The surface this nanobody covers is mostly helical: two stretches rich in isoleucine and leucine, bordered by polar and charged side chains. It belongs to an HPr domain-containing protein from Bacillaceae. Every structure and outcome described here is a computed prediction, not a laboratory measurement.

The target sequence: MDNKLTFQLKVESQLRIDQVIKINQLSKSYDGKISLLTKNNSIINTANLPSLITYLLTVKNGHVLNINIEGPFPQLKQYDLEQICSSAVVRKSHPALQPAMKVKIQ

The starting nanobody: ELQLVESGGGLVQAGGSLTVSCAASGFTISNSIMHWSRQAPGKERELVATIFPNGRTFYADTVKGRFTISRDNAKNTLYLQMNSLKPEDTAMYYCARIEEGPETKEYWGQGTQVTVSG

Computed backbone of the complex, before any changes:
């Protein structure tokens, strides 16, 4: 299991504040770090809610988020992020991800 | 108990100005992340402006330079001054509080309608 994963996520529409809050909650509960790399080469820790809100206010339709995950089971966090950003309804399964028994809380 | 009550919405001509207000009770607005969001008919709710406890403000690109978020700490009231209004600014405007903690929580008012004609 890799401790690091970098991927891109295309944002179809401006993220709603409830989605931003869910991303923040996911990051705070994760025993690792979920970061966004901005176009200006800044790194935003998604556990920092003020920074996350500020950045996501500037995201437009069709914008690509560059995401870095460092910690246990990063593919599971990728799946969680994709679900949050696509809506409350699961829109696709991620072919590289399989559900796994939860090993760590927090 | 926590309350957020928006007011000041109405009908305004394109190019005009309007200020909406949010009276807060049950908490101190200067200690919270506060924001305005809006929802137009048939569209998703979008974040418009945010003010942080330290007084810094941030705006969506669609309103930057036209809208100003502010607060009056003595009245415990949040404001959104809207200038150079466009028909696409027509929406229900919501005041909201984000409470950070072990579980981040969000509280919303009932909204105030802003309608821009022309």
């Amino acid at each position: 299991m890799d401790n690091k994963l970098t991927f891109q996520l295309k944002v179809e529409s401006q993220l709603r504040i409830d989605q931003v809050i869910k991303i923040n909650q996911l990051s705070k509960s994760y025993d690792g770090k979920i970061s966004l790399l901005t176009k200006n080469n800044s790194i935003i820790n998604t556990a920092n809610l003020p920074s996350l809100i500020t950045y996501l206010l500037t995201v437009k339709n069709g914008h690509v988020l560059n995401i870095n995950i460092e910690g246990p089971f990063p593919q599971l966090k990728q799946y969680d992020l994709e679900q949050i950003c696509s809506s409350a309804v699961v829109r696709k399964s991620h072919p590289a991800l399989q559900p796994a028994m939860k090993v760590k809380i927090q | 108990e926590l309350q957020l009550v928006e007011s000041g919405g109405g009908l305004v001509q394109a190019g005009g100005s309007l200020t909406v207000s949010c009276a807060a009770s049950g908490f101190t607005i200067s200690n919270s992340i506060m924001h305005w969001s809006r929802q137009a008919p048939g569209k998703e709710r979008e974040l418009v402006a945010t003010i942080f406890p330290n007084g810094r403000t941030f705006y969506a690109d669609t309103v930057k330079g036209r809208f100003t978020i502010s607060r009056d700490n003595a009245k415990n009231t949040l404001y959104l001054q809207m200038n150079s209004l466009k028909p696409e600014d027509t929406a229900m405007y919501y005041c909201a509080r984000i409470e950070e903690g072990p579980e981040t929580k969000e509280y919303w008012g009932q909204g105030t309608q802003v309608t821009v004609s022309g």

Numbering is sequential along each chain, not by an antibody scheme. On one stretch, target Ile17 and Ile21 meet the binder's CDR3 loop, helped by framework residues. On the other, target Leu49, Pro50, Ile53, Thr54 and Leu57 mostly meet CDR1 and CDR2. Each design is made from, and compared with, the best so far, called the parent.

With binder Phe52 changed to Leu, would you expect a stronger or weaker binder?

Result: Neither; predicted binding is comparable. In CDR2, the phenylalanine ring rests against target Pro50 and Ile53. Leucine keeps only Ile53, the pose shifts, and binder Glu44 stops packing against target Arg16. The ring appears dispensable here, but the parent stays.

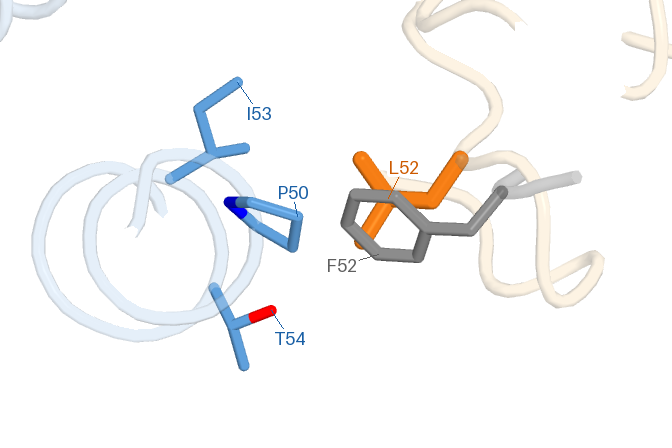
Phe52 to Leu beside target Pro50, Ile53 and Thr54, with the old side chain gray, the new one orange and target residues blue. Here and below, any dashes link polar atoms that lie close in one sampled model; the text follows the consensus of the predictions, so the two can differ.

Does Gly101 to Asn leave predicted binding unchanged?

Result: No, it goes down. This CDR3 glycine only grazes target Lys28, and the variant cannot be placed reliably on the target. So slight a contact explains little; perhaps the loop needs a backbone shape that glycine adopts easily.

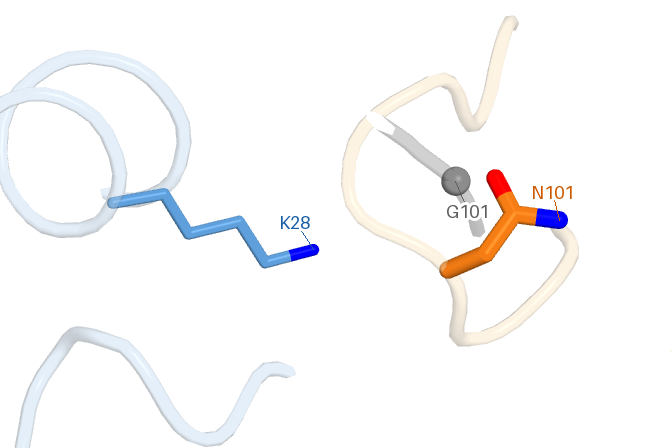
Gly101 to Asn near target Lys28, overlaid on the parent's pose.

What is the verdict on Thr104 to Val?

Result: Detrimental to predicted binding. In CDR3, Thr104 lies against target Ile21, hydrogen bonds to Asn24 and Lys28, and has a backbone hydrogen bond with Gln25. Valine is similar in size but has a methyl in place of the hydroxyl. No dependable pose emerges, suggesting that this parent relies on the hydroxyl's bonds.

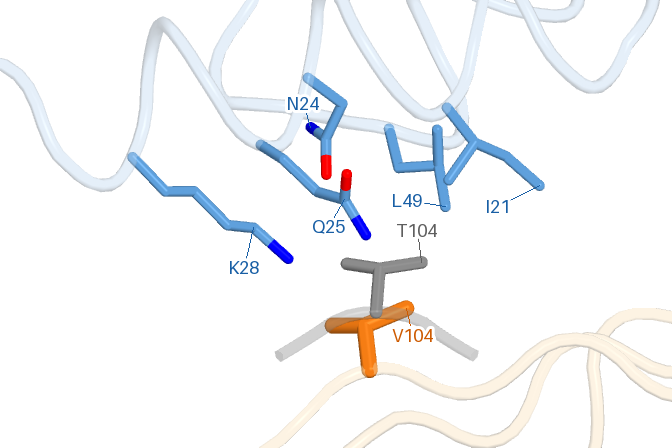
Thr104 to Val on the parent's pose, among target Ile21, Asn24, Gln25 and Lys28.

Up, down or flat: predicted binding after Phe52 to Met and Tyr59 to Thr?

Result: Flat, so the parent stays. Methionine might replace some of the ring's nonpolar contact with target Pro50 and Ile53, while Tyr59, also in CDR2, has no consistent contact to lose. That reading is tentative, since the variant's placement is uncertain.

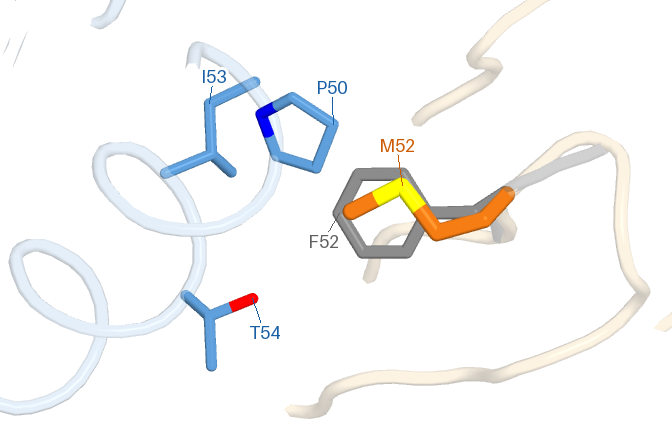
Phe52 to Met on the parent's pose, beside target Pro50, Ile53 and Thr54.

What is the net effect of changing the parent's Thr104 to Glu?

Result: A net loss in predicted binding. Glutamate could in principle pair with target Lys28, but the model finds no convincing arrangement. A long, charged side chain may fit poorly where threonine sits against target Ile21.

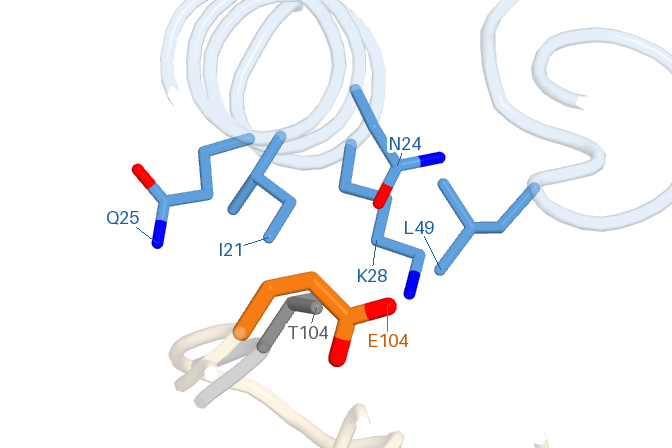
Thr104 to Glu on the parent's pose, among target Ile21, Asn24, Gln25 and Lys28.

If Tyr59 to Phe and Glu100 to Pro go into the binder, is the complex more or less stable?

Result: Less stable, by prediction. Tyr59 has no lasting target contact, whereas Glu100 in CDR3 leans on target Leu49. Proline removes a charge and restricts the backbone, which could disturb the loop. With paired edits and no trustworthy pose, neither can be singled out.

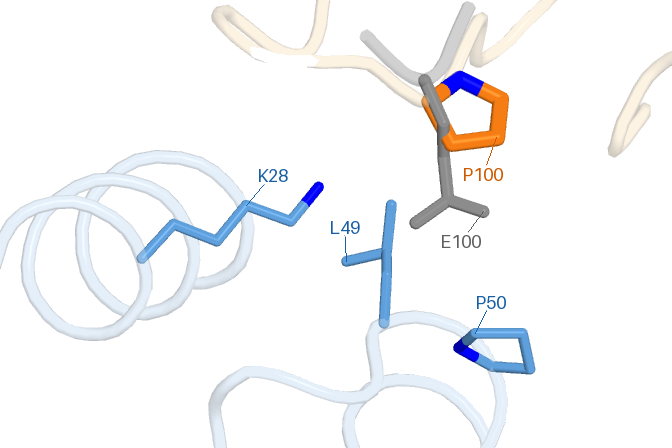
Glu100 to Pro on the parent's pose, near target Lys28, Leu49 and Pro50.

Would Ile98 to Asn make a stronger or weaker binder?

Result: Weaker, the model predicts. This CDR3 isoleucine nestles against both target Ile17 and Ile21, and the variant has no well-defined pose. A polar amide is probably a poor partner for hydrocarbon side chains that offer it no hydrogen bonds.

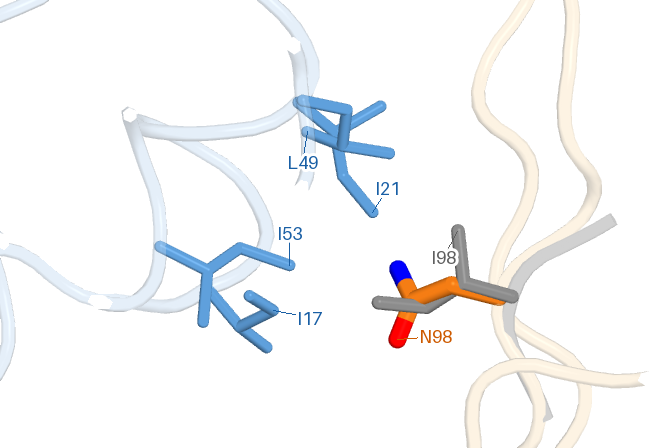
Ile98 to Asn on the parent's pose, facing target Ile17, Ile21, Leu49 and Ile53.

Does Phe58 to Val leave predicted binding unchanged?

Result: No, it goes up. The CDR2 phenylalanine contacts target Thr54, while valine contacts both Thr54 and Leu57. The smaller residue thus reaches more of the helix, perhaps because its compact, branched shape sits closer than a ring can. This design becomes the parent.

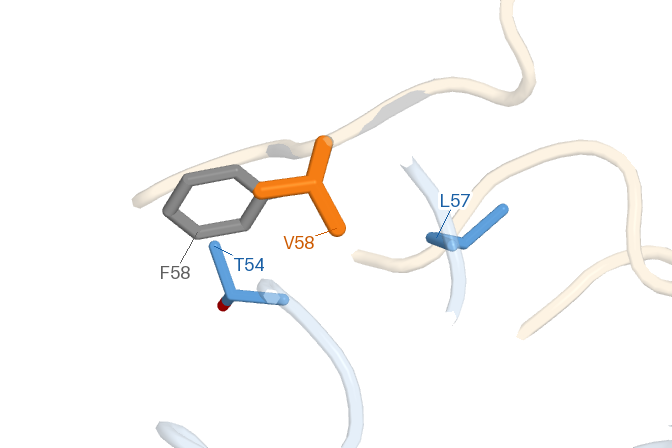
Phe58 to Val beside target Thr54 and Leu57, with the old binder overlaid on the new pose.

What is the verdict on Phe52 to His together with Ile98 to Glu?

Result: Strongly detrimental to predicted binding. Both edits put polar groups against nonpolar target surface: Pro50 and Ile53 for binder position 52, Ile17 and Ile21 for position 98. No reliable complex emerges. Burying a charge between isoleucines is likely costly, though the histidine may contribute too.

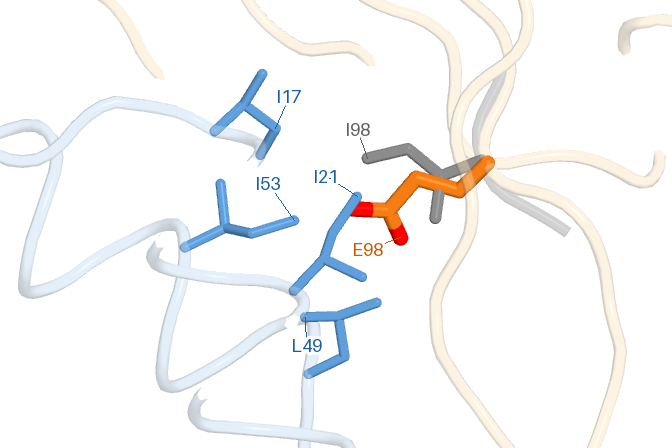
Ile98 to Glu on the parent's pose, facing target Ile17, Ile21, Leu49 and Ile53.

Up, down or flat: predicted binding after Glu100 to Leu and Glu106 to Tyr?

Result: Down, by a lot. In this parent, Glu100 forms a salt bridge with target Lys28 and touches Leu49, while Glu106, further along CDR3, lies across target Ile17 and Ile21. Leucine cannot keep the salt bridge, and tyrosine adds a bulky ring. Either could explain the drop, and the pose is too uncertain to decide.

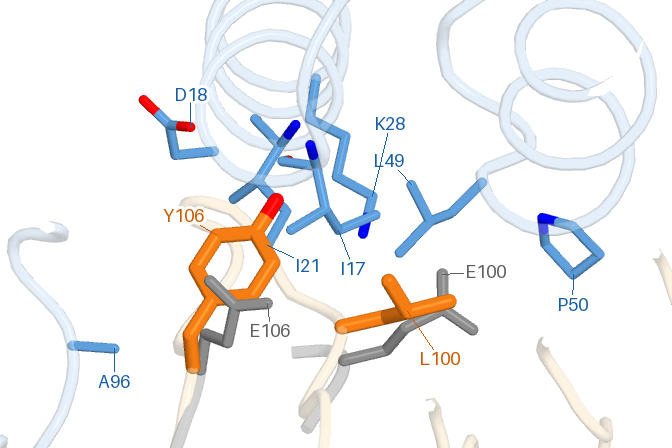
Glu100 to Leu and Glu106 to Tyr on the parent's pose, near target Ile17, Ile21, Lys28 and Leu49.

What is the net effect of Glu103 to Pro plus Thr104 to Ile?

Result: A large net loss in predicted binding. Binder Glu103 only brushes target Gln25, but proline there constrains CDR3. Next door, isoleucine adds bulk and lacks threonine's hydroxyl for bonding to target Asn24 and Lys28. The variant has no clear placement, and the two effects cannot be separated.

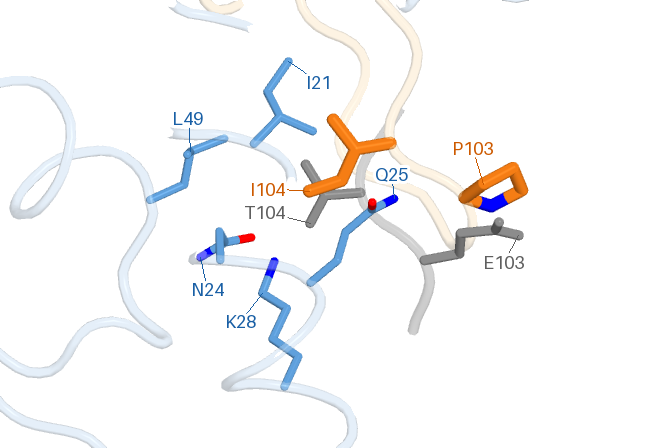
Glu103 to Pro and Thr104 to Ile near target Ile21, Asn24, Gln25 and Lys28.

If Glu100 to Asp and Thr104 to Val go in, is the complex more or less stable?

Result: More stable, by prediction. The shorter Asp100 keeps the salt bridge to target Lys28 and the contact with Leu49. Val104 gives up the hydrogen bonds to target Asn24 and Lys28, retains the backbone bond with Gln25, and now presses against Gln25 and Leu49 as well as Ile21. The pose shifts.

Valine alone lowers predicted binding in the starting design, so its surroundings seem to matter. Asp100, the inherited Val58, or both may let the loop settle where packing compensates for the lost bonds. Both edits carry forward.

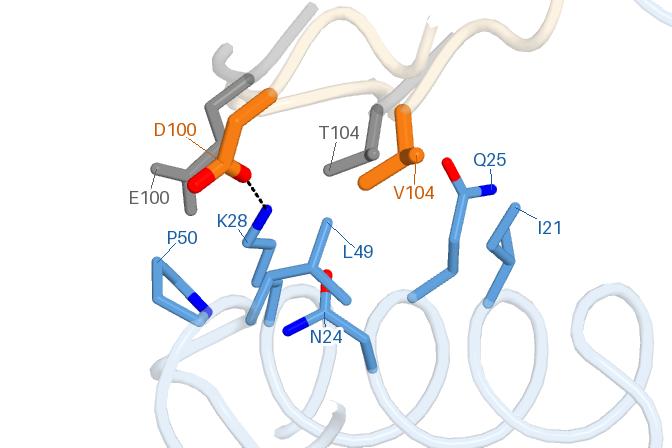
Glu100 to Asp and Thr104 to Val among target Ile21, Asn24, Gln25, Lys28 and Leu49.

With Glu106 changed to Leu, would you expect a stronger or weaker binder?

Result: Stronger, the model predicts. Leucine keeps glutamate's contacts with target Ile17 and Ile21 and adds Asp18. A nonpolar side chain plausibly suits the isoleucines better, and it removes a negative charge near the aspartate. In the framework, binder Leu47 gains packing with target Gln14 and Ile17, while binder Glu44 loses its packing against Arg16. This is the new parent.

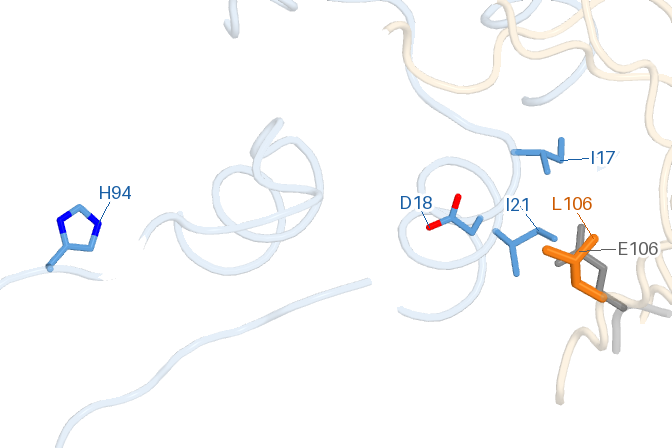
Glu106 to Leu beside target Ile17, Asp18 and Ile21.

Do Phe52 to Leu and Gly101 to Asp leave predicted binding unchanged?

Result: No, it falls sharply. Leu52 holds on to target Pro50 but loses Ile53. The parent's Gly101 has a backbone hydrogen bond with target Lys28, whereas aspartate makes no persistent contact despite its complementary charge. The earlier single edits point toward the loss of glycine, but they come from a different parent.

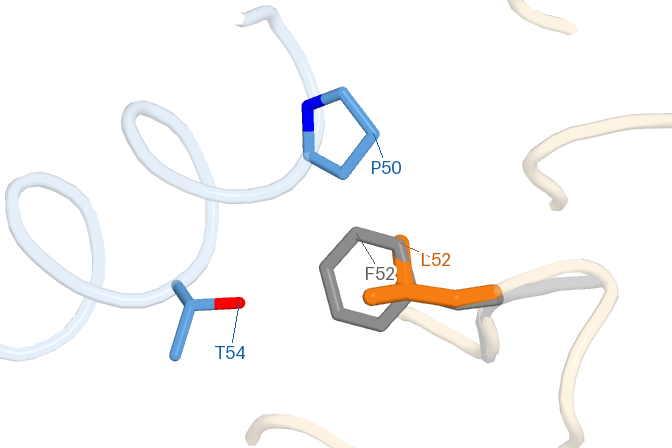
Phe52 to Leu near target Pro50 and Thr54, with the old binder overlaid on the new pose.

What is the verdict on Pro102 to Glu with Glu103 to Ser?

Result: Neutral for predicted binding. Binder Pro102 has a backbone hydrogen bond with target Gln25; its replacement merely skims Lys28. Position 103 grazes target Gln25 either way. This part of CDR3 seems to tolerate polar substitutions, and the parent stays.

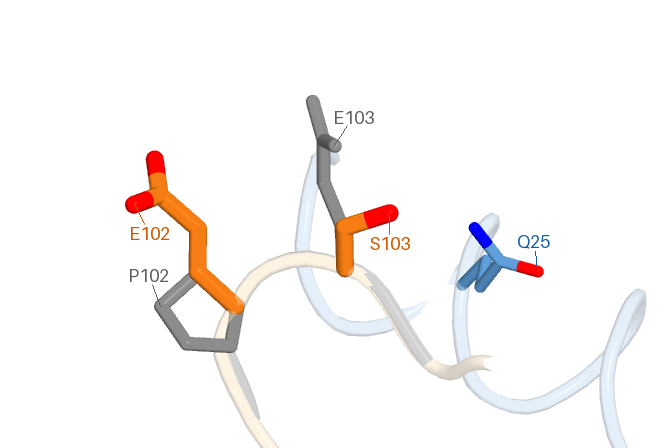
Pro102 to Glu and Glu103 to Ser near target Gln25.

Up, down or flat: predicted binding after Leu106 to Tyr?

Result: Down. Tyrosine still meets target Ile17 and Ile21 but loses Asp18, and the binder moves. Binder Leu47 loses its packing with target Gln14, binder Trp108 leaves Ile17 for target Pro99, and binder Gln110 picks up target Met101. The ring may be too large to preserve the fit that leucine allows.

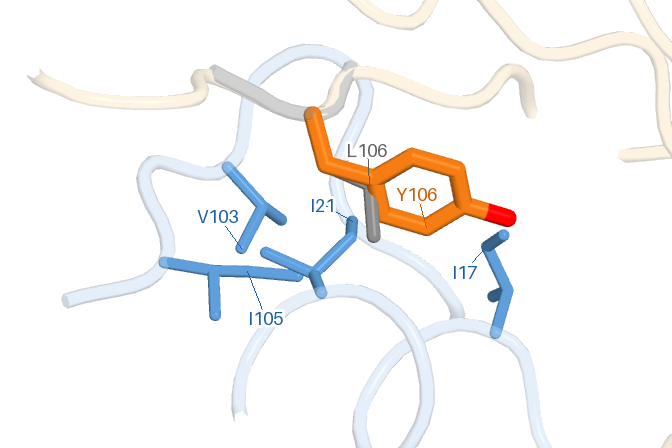
Leu106 to Tyr near target Ile17, Ile21, Val103 and Ile105, with the old binder overlaid on the new pose.

What is the net effect of changing the parent's Glu103 to Gln?

Result: No net effect on predicted binding, and the edit is not kept. Acid and amide alike make only glancing contact with target Gln25, so the charge here probably matters little.

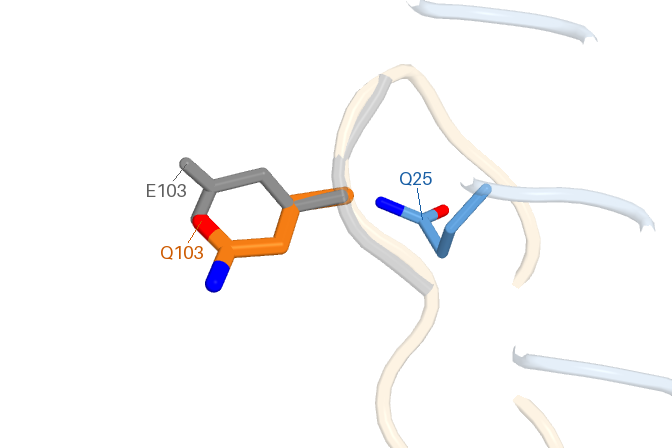
Glu103 to Gln beside target Gln25.

The best design overall carries Phe58 to Val, Glu100 to Asp, Thr104 to Val and Glu106 to Leu. It is predicted to bind far better than the start, with a confidently modelled interface.

Its sequence: ELQLVESGGGLVQAGGSLTVSCAASGFTISNSIMHWSRQAPGKERELVATIFPNGRTVYADTVKGRFTISRDNAKNTLYLQMNSLKPEDTAMYYCARIEDGPEVKLYWGQGTQVTVSG

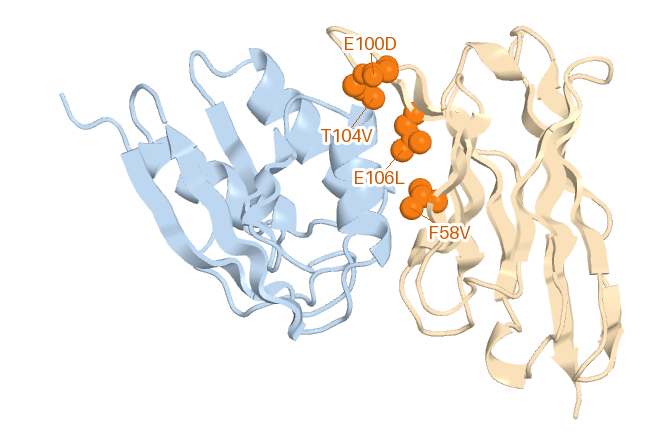
The whole final complex, with the target pale blue, the binder pale orange and the side chains that differ from the start as orange spheres.

The predictions favor a binder that covers this target's nonpolar surface with modestly sized, branched side chains. Binder Ile98 and Leu106 sit over target Ile17 and Ile21, with binder His35, Leu47 and Trp108 also surrounding Ile17. Binder Val58 meets target Thr54 and Leu57, while binder Ile33, Thr50 and Phe52 gather around target Ile53. At the border, acids pair with bases: binder Asp100 with target Lys28, and binder Glu44 with target Arg16.

Valine at binder position 104 is favored in the company of Asp100 and Val58; in the starting design, threonine does better. Position 52 accepts leucine or methionine in that starting setting, and positions 102 and 103 tolerate the polar swaps tried. The predictions argue against polar residues at 98, the aromatic rings tried at 58 and 106, glutamate at 104 and replacing Gly101. They also count against new prolines in CDR3, though that evidence comes only from paired edits.